How does a binder grip a surface that is both oily and charged? This mostly helical site, on a Nonomuraea anti-sigma regulatory factor (a Ser/Thr protein kinase, possibly just one domain of it), sets hydrophobic side chains beside acidic ones that are costly to strip of water.

The target sequence is: MKTLRFRLPDLPQVRQFVEEGARGAGMPEEAIADFVIAVNEVATNAVTHGTTDGQVRLWPDGDEIVVEVHDNGIWKPGPMPGSVGGMGLWVARMLALDLSLRVGDHGSTVVMRFQGKG

The starting binder is a nanobody: QVQLVETGGGLVQPGGSLRLSCTASGFTSSGHLRTWYRQAPGKQRELVAVISTNGLKSNYTDSVRGRFTISRDNTKNMVYLQMNSLKPEDTAVYYCNVYNTESWGQGTQVTVSS

Structure prediction before any mutation:
């Protein structure tokens, strides 16, 4: 399991972190581009609409890769997808095998699953 | 620098079909999400469909789900929108795009006569 704490200016480092993690877990190169896009949208949302601090965790689970993006902000209901301004989470949902949101007293967490090997 | 060309629009009767085509050029990689939007008179441009870089995943706005199919051919750098069971409310100018770019083509007019 790999972990990175980040703020908005660190988003390029987040993209590199998850790209390297996906490659190390055996994700094919053609899938890595879409994976990085999905994680970037969720990570951007975490540091622009909640707290300024985010945390991304990445680990393999069988043939899948799990990505967890946490922010320390107060949970807020997001807009529903379908507009140009709301495309980020909608895109992540399309690209991931699964996307879920957990809300707690100390922030919120988005958990995504992607196909890893093959 | 991205150049987008949409073709295949036209006039059809309700229940008819059209296939739109999109060429994109002016970027260094074919590894991008591709999208279709449409804009009806007096309305804002709205997302219609998106397809993943490898073409294996897609999503649609609710009003077209089950009737429209997005596809791509990466060897030709082409994106398509197959539109079946067309309705008058599908009348619009249709635009293709590359995700996260602000470049737009001229679009292609689709008119569904009632």
């Amino acid at each position: 399991m790999k972990t990175l704490r980040f703020r908005l200016p660190d988003l390029p480092q987040v993209r590199q972190f998850v790209e390297e993690g996906a490659r190390g877990a055996g994700m094919p190169e053609e899938a890595i581009a879409d994976f990085v896009i999905a994680v970037n949208e969720v990570a951007t949302n975490a540091v622009t609409h909640g707290t300024t601090d985010g945390q991304v965790r990445l680990w393999p689970d069988g043939d899948e890769i799990v990505v967890e993006v946490h922010d320390n902000g107060i949970w807020k209901p997001g807009p529903m997808p379908g507009s140009v301004g709301g495309m980020g989470l909608w895109v992540a949902r399309m690209l991931a095998l699964d996307l879920s949101l957990r809300v707690g007293d100390h922030g919120s967490t988005v958990v995504m699953r992607f196909q890893g090997k093959g | 620098q991205v150049q987008l060309v949409e073709t295949g629009g036209g006039l059809v009767q309700p229940g008819g079909s059209l296939r739109l085509s999109c060429t994109a050029s002016g970027f260094t990689s074919s590894g991008h999400l591709r999208t279709w939007y449409r804009q009806a008179p007096g309305k804002q441009r709205e997302l219609v469909a998106v397809i993943s870089t490898n073409g294996l995943k897609s999503n649609y706005t609710d009003s077209v789900r089950g009737r429209f199919t997005i596809s791509r051919d990466n060897t030709k750098n082409m994106v398509y929108l197959q539109m079946n069971s067309l309705k008058p409310e599908d009348t619009a100018v249709y635009y293709c795009n590359v995700y996260n770019t602000e470049s737009w083509g001229q679009g292609t007019q689709v008119t569904v006569s009632s």

Numbering runs sequentially along each chain, not by an antibody scheme. However plausible, the structures and binding effects here are computed, not measured. Each variant edits the incumbent, the best binder so far, and is compared with it.

## Variant 1

Imagine changing only Gly31 to Lys, in CDR1. How does affinity compare?

Result: Predicted affinity is much higher, and this becomes the incumbent. Gly31 grazes target Ala33, while the lysine grazes target Ile37. Such faint contacts do not explain the gain.

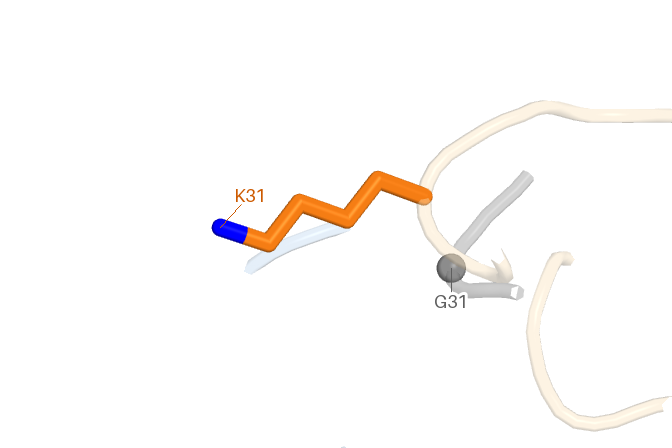
Gly31 to Lys, with no target residue near enough to draw; close-ups show old side chains gray, new ones orange and target residues blue. Only one of the repeated predictions is pictured each time, with dashes for its possible hydrogen bonds; the description keeps to bonds found in a majority of the models.

## Variant 2

Do Val50 to Ile in CDR2 and Tyr99 to Met in CDR3 together strengthen, weaken or preserve binding?

Result: They weaken it, by this prediction. Ile50 keeps valine's packing against target Trp90 and Met94. Met99 keeps tyrosine's against target Glu41, Met87 and Val91, but loses the hydrogen bond to Glu41. That loss is a plausible cause, though neither edit is isolated.

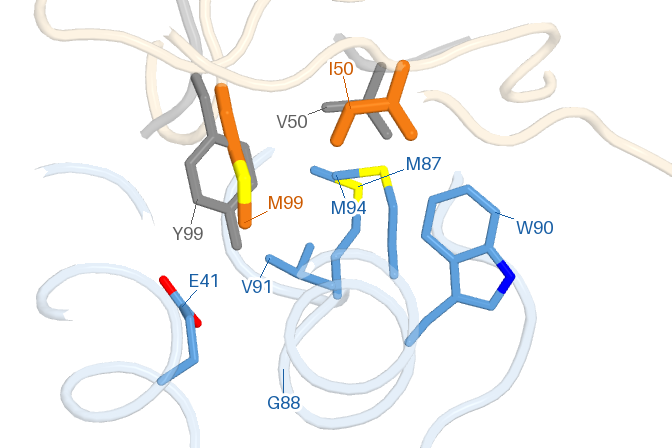
Val50 to Ile and Tyr99 to Met, with target Glu41, Met87, Trp90, Val91 and Met94.

## Variant 3

Would you expect Ser52 to Glu in CDR2, with Tyr99 to Glu, to loosen the binder's hold?

Result: Yes, the predicted hold loosens greatly, and no reliable bound arrangement emerges. In the incumbent, Ser52 lies near target Asp34 and Tyr99 bonds to target Glu41, so either new carboxylate may meet repulsion.

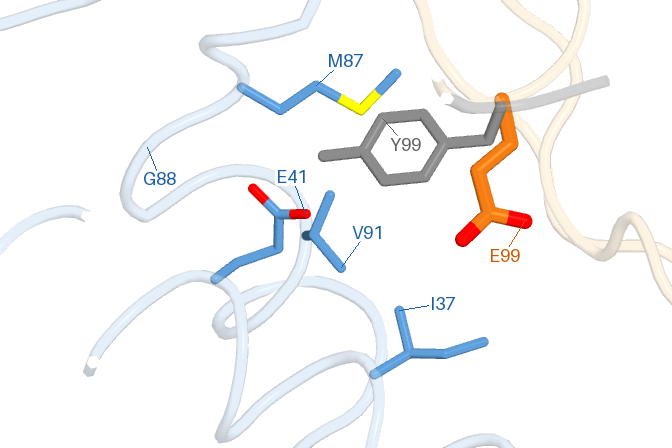
Tyr99 to Glu, with target Ile37, Glu41, Met87 and Val91.

## Variant 4

Are Leu33 to Ala in CDR1 and Leu56 to Lys in CDR2 likely to compromise binding?

Result: Yes, severely in the prediction, which cannot place the binder with confidence. Leu33 rests against target Ile37 in the incumbent, whereas Leu56 has no lasting contact. Shortening Leu33 is the likelier cause, but the pair leaves this open.

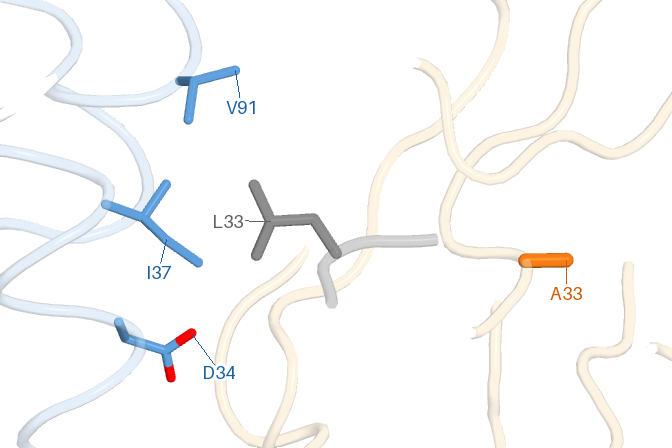
Leu33 to Ala, overlaid on the incumbent's pose, with target Asp34, Ile37 and Val91.

## Variant 5

How does Asn100 to Arg, in CDR3, affect the thermodynamic favourability of binding?

Result: Computed favourability goes up, and the edit joins Lys31 in the incumbent. A hydrogen bond to target Glu41 becomes a salt bridge, suggesting that this carboxylate prefers a positive partner to a neutral amide.

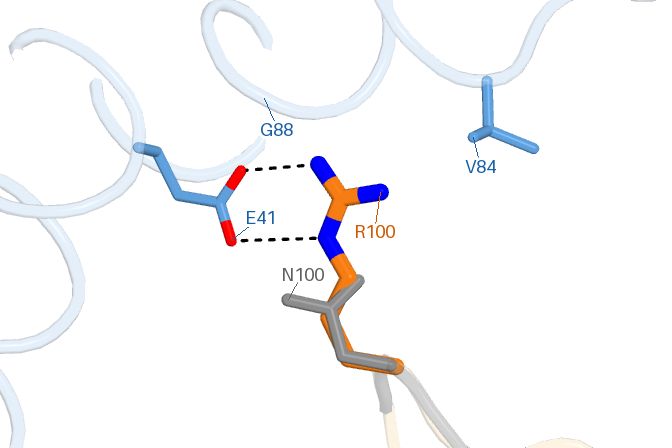
Asn100 to Arg, with target Glu41, Val84 and Gly88.

## Variant 6

Suppose a binder differs from the incumbent only by His32 to Asn, in CDR1. How does its affinity compare?

Result: Predicted affinity is comparable, and His32 stays. The histidine has no stable target contact. Asparagine brushes target Ile37, and binder Lys31 settles against target Ala33, apparently to little effect.

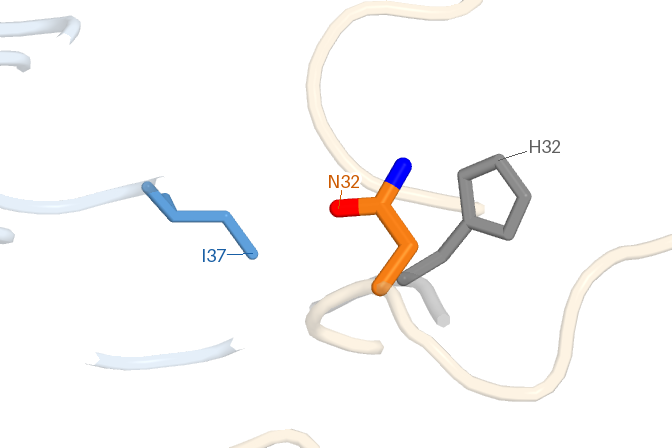
His32 to Asn, with target Ile37.

## Variant 7

What is your estimate for Arg100 to Ser: stronger, weaker or preserved binding?

Result: Weaker, as modelled. The salt bridge with target Glu41 disappears, and the short, neutral serine hardly reaches that residue. This supports the inference that charge and reach matter here.

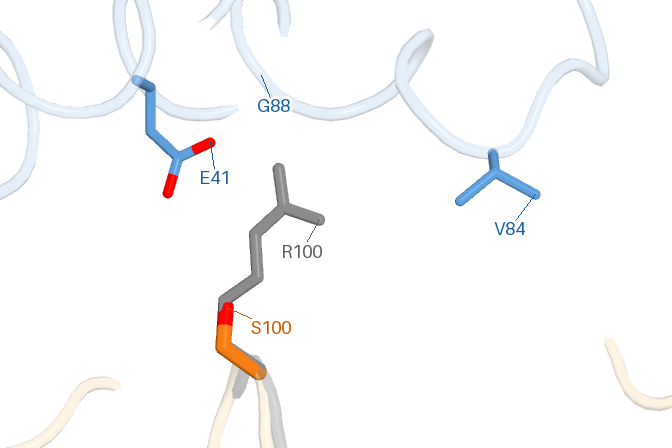
Arg100 to Ser, with target Glu41, Val84 and Gly88.

## Variant 8

Do you expect Ser52 to Phe to loosen the hold?

Result: Yes, the modelled hold loosens sharply. Serine only skims target Asp34, Met94 and Leu95. The ring presses against Asp34 and Leu95, but binder Val50 loses target Trp90, and binder Lys57 loses its packing and hydrogen bond with target Leu95. The added bulk seems to displace useful neighbours.

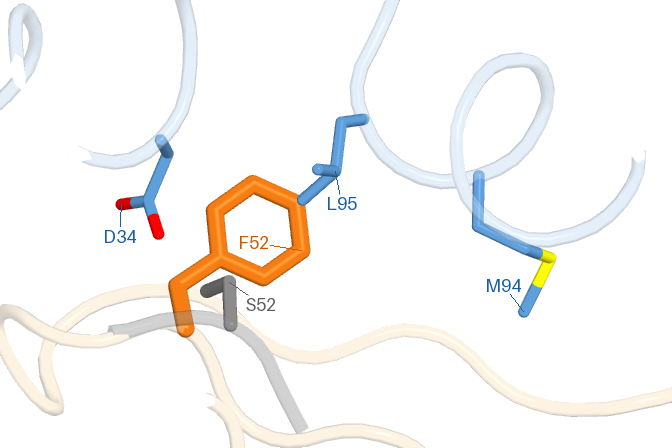
Ser52 to Phe, with target Asp34, Met94 and Leu95.

## Variant 9

Is Leu33 to Gly likely to compromise the binder's grip?

Result: Yes, the predicted loss is large. Leucine's packing against target Ile37 and Leu95 vanishes, and the binder shifts. Its Val50 gains target Val91 and its Tyr99 gains target Arg15 and Val36, but its Thr53 stops packing against target Asp34 and its Lys57 releases target Leu95. Leu33 appears to anchor the arrangement.

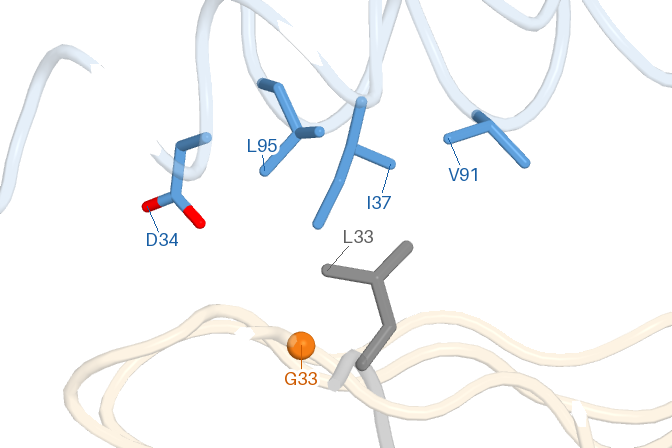
Leu33 to Gly, with target Asp34, Ile37, Val91 and Leu95.

## Variant 10

What does Tyr99 to His do to the favourability of binding?

Result: It falls steeply in the prediction. Histidine keeps the hydrogen bond to target Glu41 and the contact with target Met87, but no longer packs against Glu41 or Val91. The bond alone seems insufficient without the larger ring.

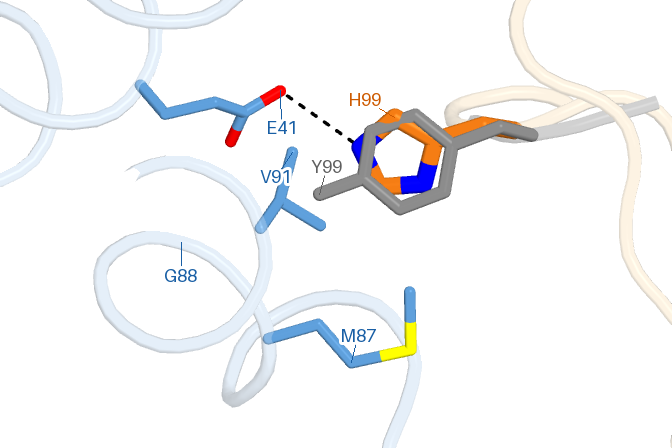
Tyr99 to His, with target Glu41, Met87 and Val91.

## Variant 11

Picture the incumbent with Leu33 to Phe. How does affinity compare?

Result: Predicted affinity is far lower, with no dependable placement of the binder. Leucine fits against target Ile37 and Leu95, where a rigid aromatic ring, though also hydrophobic, may be too bulky.

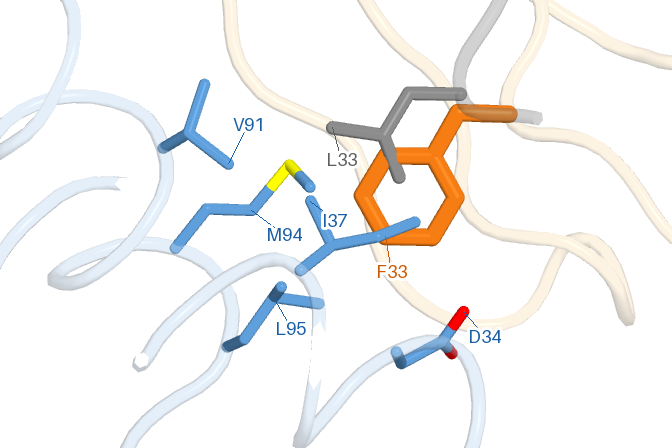
Leu33 to Phe, with target Ile37, Val91, Met94 and Leu95.

## Variant 12

Does Asn54 to Ala, in CDR2, strengthen, weaken or preserve binding?

Result: It roughly preserves predicted binding, and the incumbent stands. Asparagine's glancing contacts with target Glu30 and Asp34 disappear, which suggests that they contribute little.

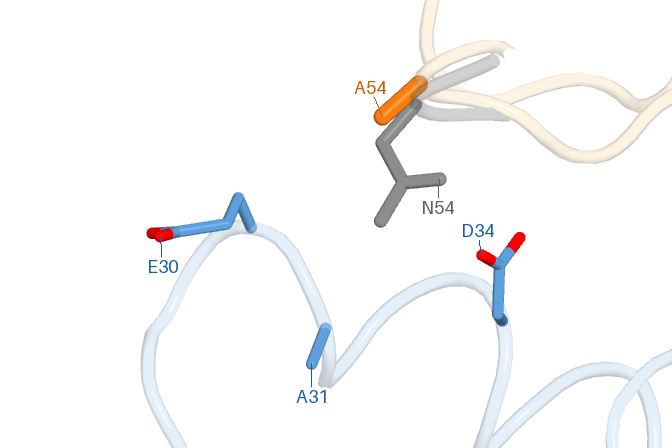
Asn54 to Ala, with target Glu30, Ala31 and Asp34.

## Variant 13

Would you expect Leu33 to Val to loosen the grip?

Result: Yes, it is predicted to loosen. Valine still meets target Ile37 but loses target Leu95. One carbon shorter than leucine, it probably cannot span both.

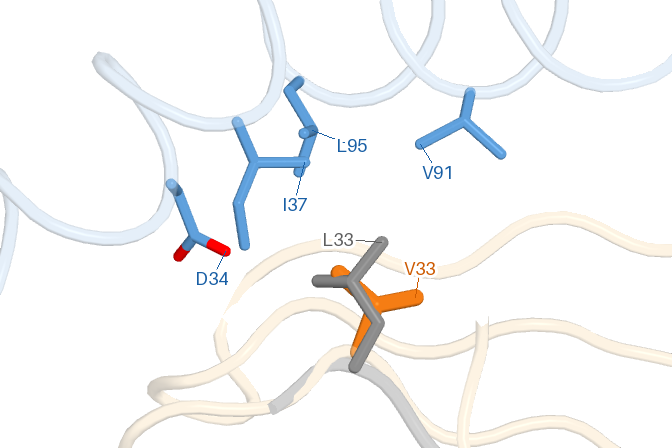
Leu33 to Val, with target Asp34, Ile37, Val91 and Leu95.

## Variant 14

Is Tyr99 to Ile likely to compromise the hold?

Result: Yes, the computed hold is much weaker. Of tyrosine's target partners, Glu41, Met87 and Val91, isoleucine retains only Met87. Its branched hydrocarbon offers no hydrogen bond and seemingly lacks the ring's reach.

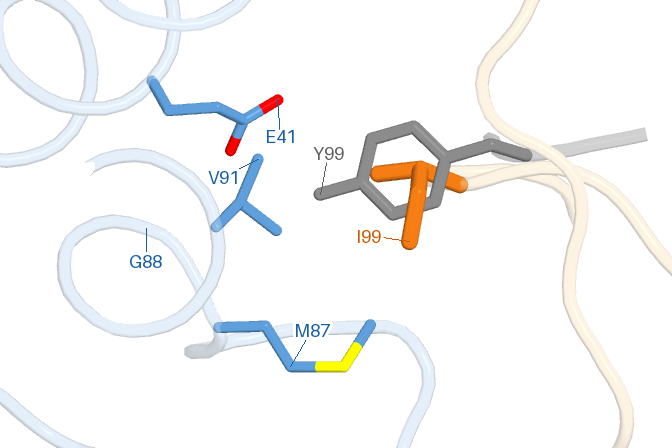
Tyr99 to Ile, with target Glu41, Met87 and Val91.

## Variant 15

How is the favourability of binding affected by Arg34 to Met in CDR1, together with Asn54 to Thr?

Result: It rises in the prediction, and both edits enter the incumbent. Neither arginine nor methionine at binder position 34 makes a persistent target contact, and Thr54, like asparagine, only brushes target Glu30 and Asp34. The contacts do not explain the gain, and neither edit can be credited alone.

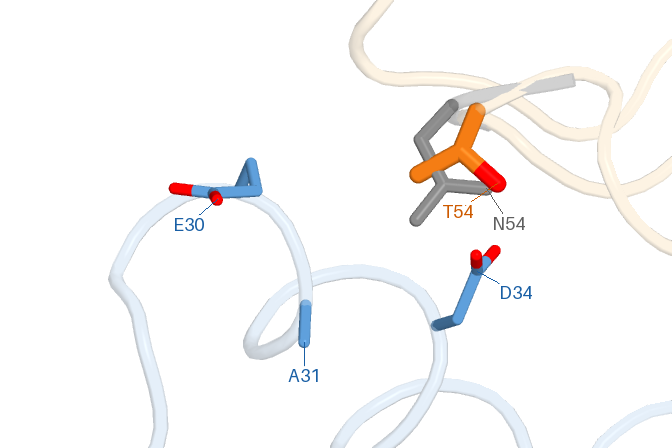
Asn54 to Thr, with target Glu30, Ala31 and Asp34.

## Variant 16

Imagine Tyr99 to His in this updated incumbent. How does affinity compare?

Result: Predicted affinity is lower, though the drop is smaller than before. Histidine again bonds to target Glu41 and meets target Met87 while giving up packing against Glu41 and Val91, so the preference for tyrosine holds in both backgrounds.

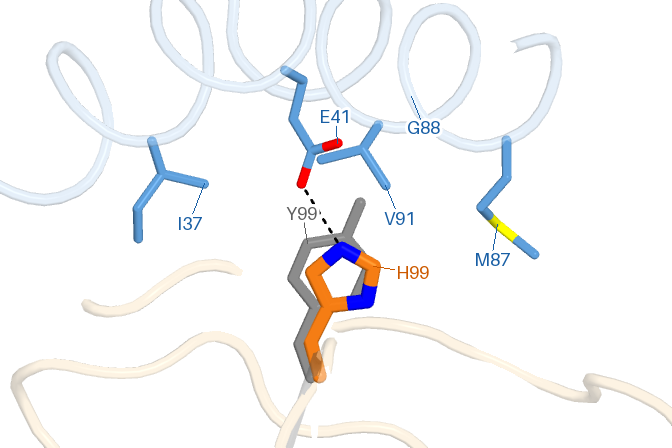
Tyr99 to His, with target Ile37, Glu41, Met87 and Val91.

## Variant 17

By your best estimate, does Tyr99 to Arg strengthen, weaken or preserve binding?

Result: It weakens binding, as computed. Arginine forms a salt bridge with target Glu41 and keeps target Met87, but loses tyrosine's packing against Glu41 and Val91. Although binder Leu33 picks up Val91, charge apparently cannot replace the ring's fit.

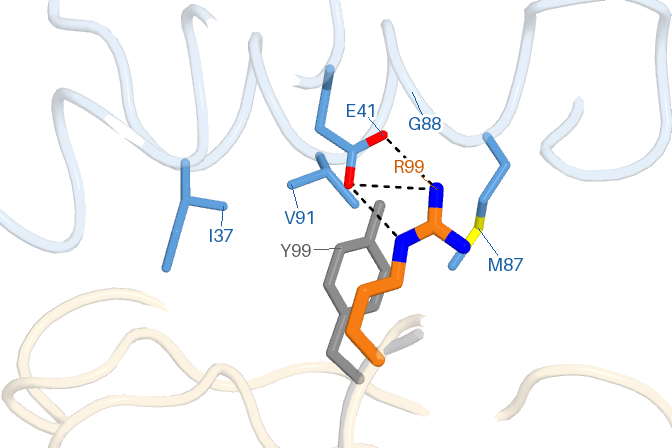
Tyr99 to Arg, with target Ile37, Glu41, Met87 and Val91.

## Variant 18

Do you expect Thr53 to Arg, in CDR2, to loosen the hold?

Result: Yes, the predicted hold is far looser. Threonine nestles against target Asp34, hydrogen bonding through both backbone and side chain. Arginine substitutes salt bridges to target Glu30 and Asp34 and a bond to Glu30's backbone. Binder Asn59 and Tyr60 gain hydrogen bonds to target Trp90, while binder Lys57 loses packing against target Leu95. Threonine's close fit seems worth more than these additions.

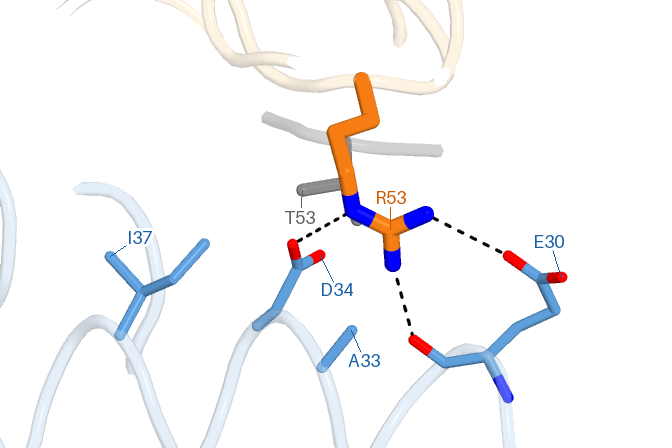
Thr53 to Arg, with target Glu30, Ala33, Asp34 and Ile37.

## Variant 19

Is Leu33 to Thr, combined with Lys57 to Arg in CDR2, likely to compromise binding?

Result: Yes, modelled binding suffers greatly. Leucine's packing against target Ile37 and Leu95 gives way to faint touches on target Asp34, Ile37 and Met94. Arg57 keeps lysine's packing against target Met94 and Leu95 and adds Leu97, but loses the hydrogen bond to Leu95's backbone. Either edit may contribute.

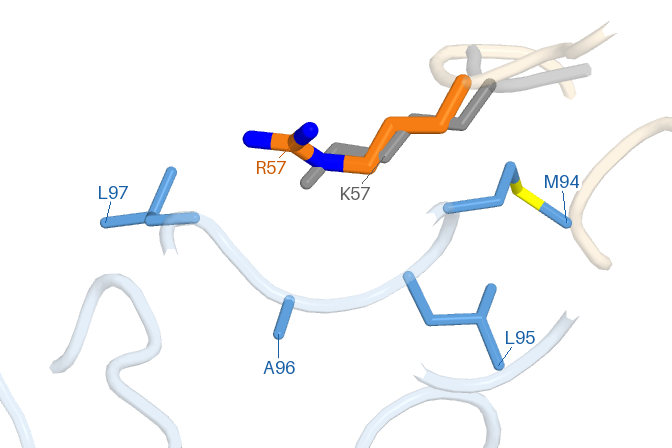
Lys57 to Arg, with target Met94, Leu95, Ala96 and Leu97.

## What this target wants

The best design is variant 15, which carries Gly31 to Lys, Arg34 to Met, Asn54 to Thr and Asn100 to Arg. It is predicted to bind far better than the start, with a confidently modelled interface.

Its sequence is: QVQLVETGGGLVQPGGSLRLSCTASGFTSSKHLMTWYRQAPGKQRELVAVISTTGLKSNYTDSVRGRFTISRDNTKNMVYLQMNSLKPEDTAVYYCNVYRTESWGQGTQVTVSS

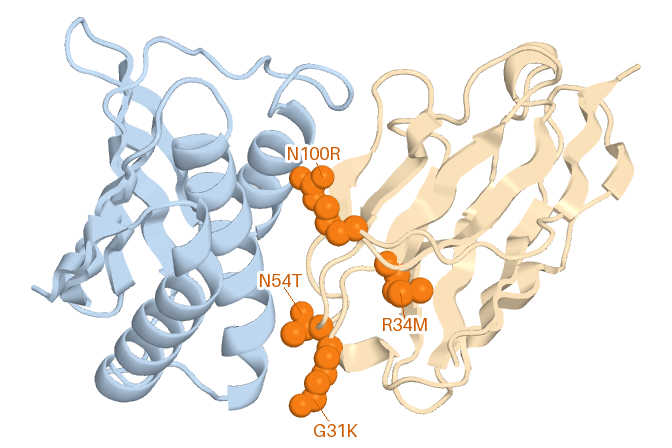
The final complex, with the target pale blue, the binder pale orange and side chains that differ from the start as orange spheres.

The predictions favour closely fitted hydrophobic side chains. Binder position 33 needs leucine's size and shape to span target Ile37 and Leu95. Position 99 does best with tyrosine, which both bonds to target Glu41 and packs against Glu41, Met87 and Val91. Binder Leu47 covers target Pro81, Met87 and Trp90, binder Val50 and Asn59 meet target Trp90 and Met94, and binder Lys57 lies against target Met94 and Leu95, bonding to the latter's backbone. None of these four is edited alone, so their preferences remain uncertain.

At the acidic residues, the predictions favour a compact hydrogen-bonding threonine at binder position 53 for target Asp34, and a long, positive arginine at 100 for target Glu41. They also favour binder Lys31 and the Met34 and Thr54 pair, for reasons the contacts leave unexplained.

In the binder, they disfavour shrinking or enlarging Leu33, replacing Tyr99, crowding position 52 and, more tentatively, facing the target's acids with more acids. They also caution against trading a close fit for a salt bridge, as arginine does at 53 and 99.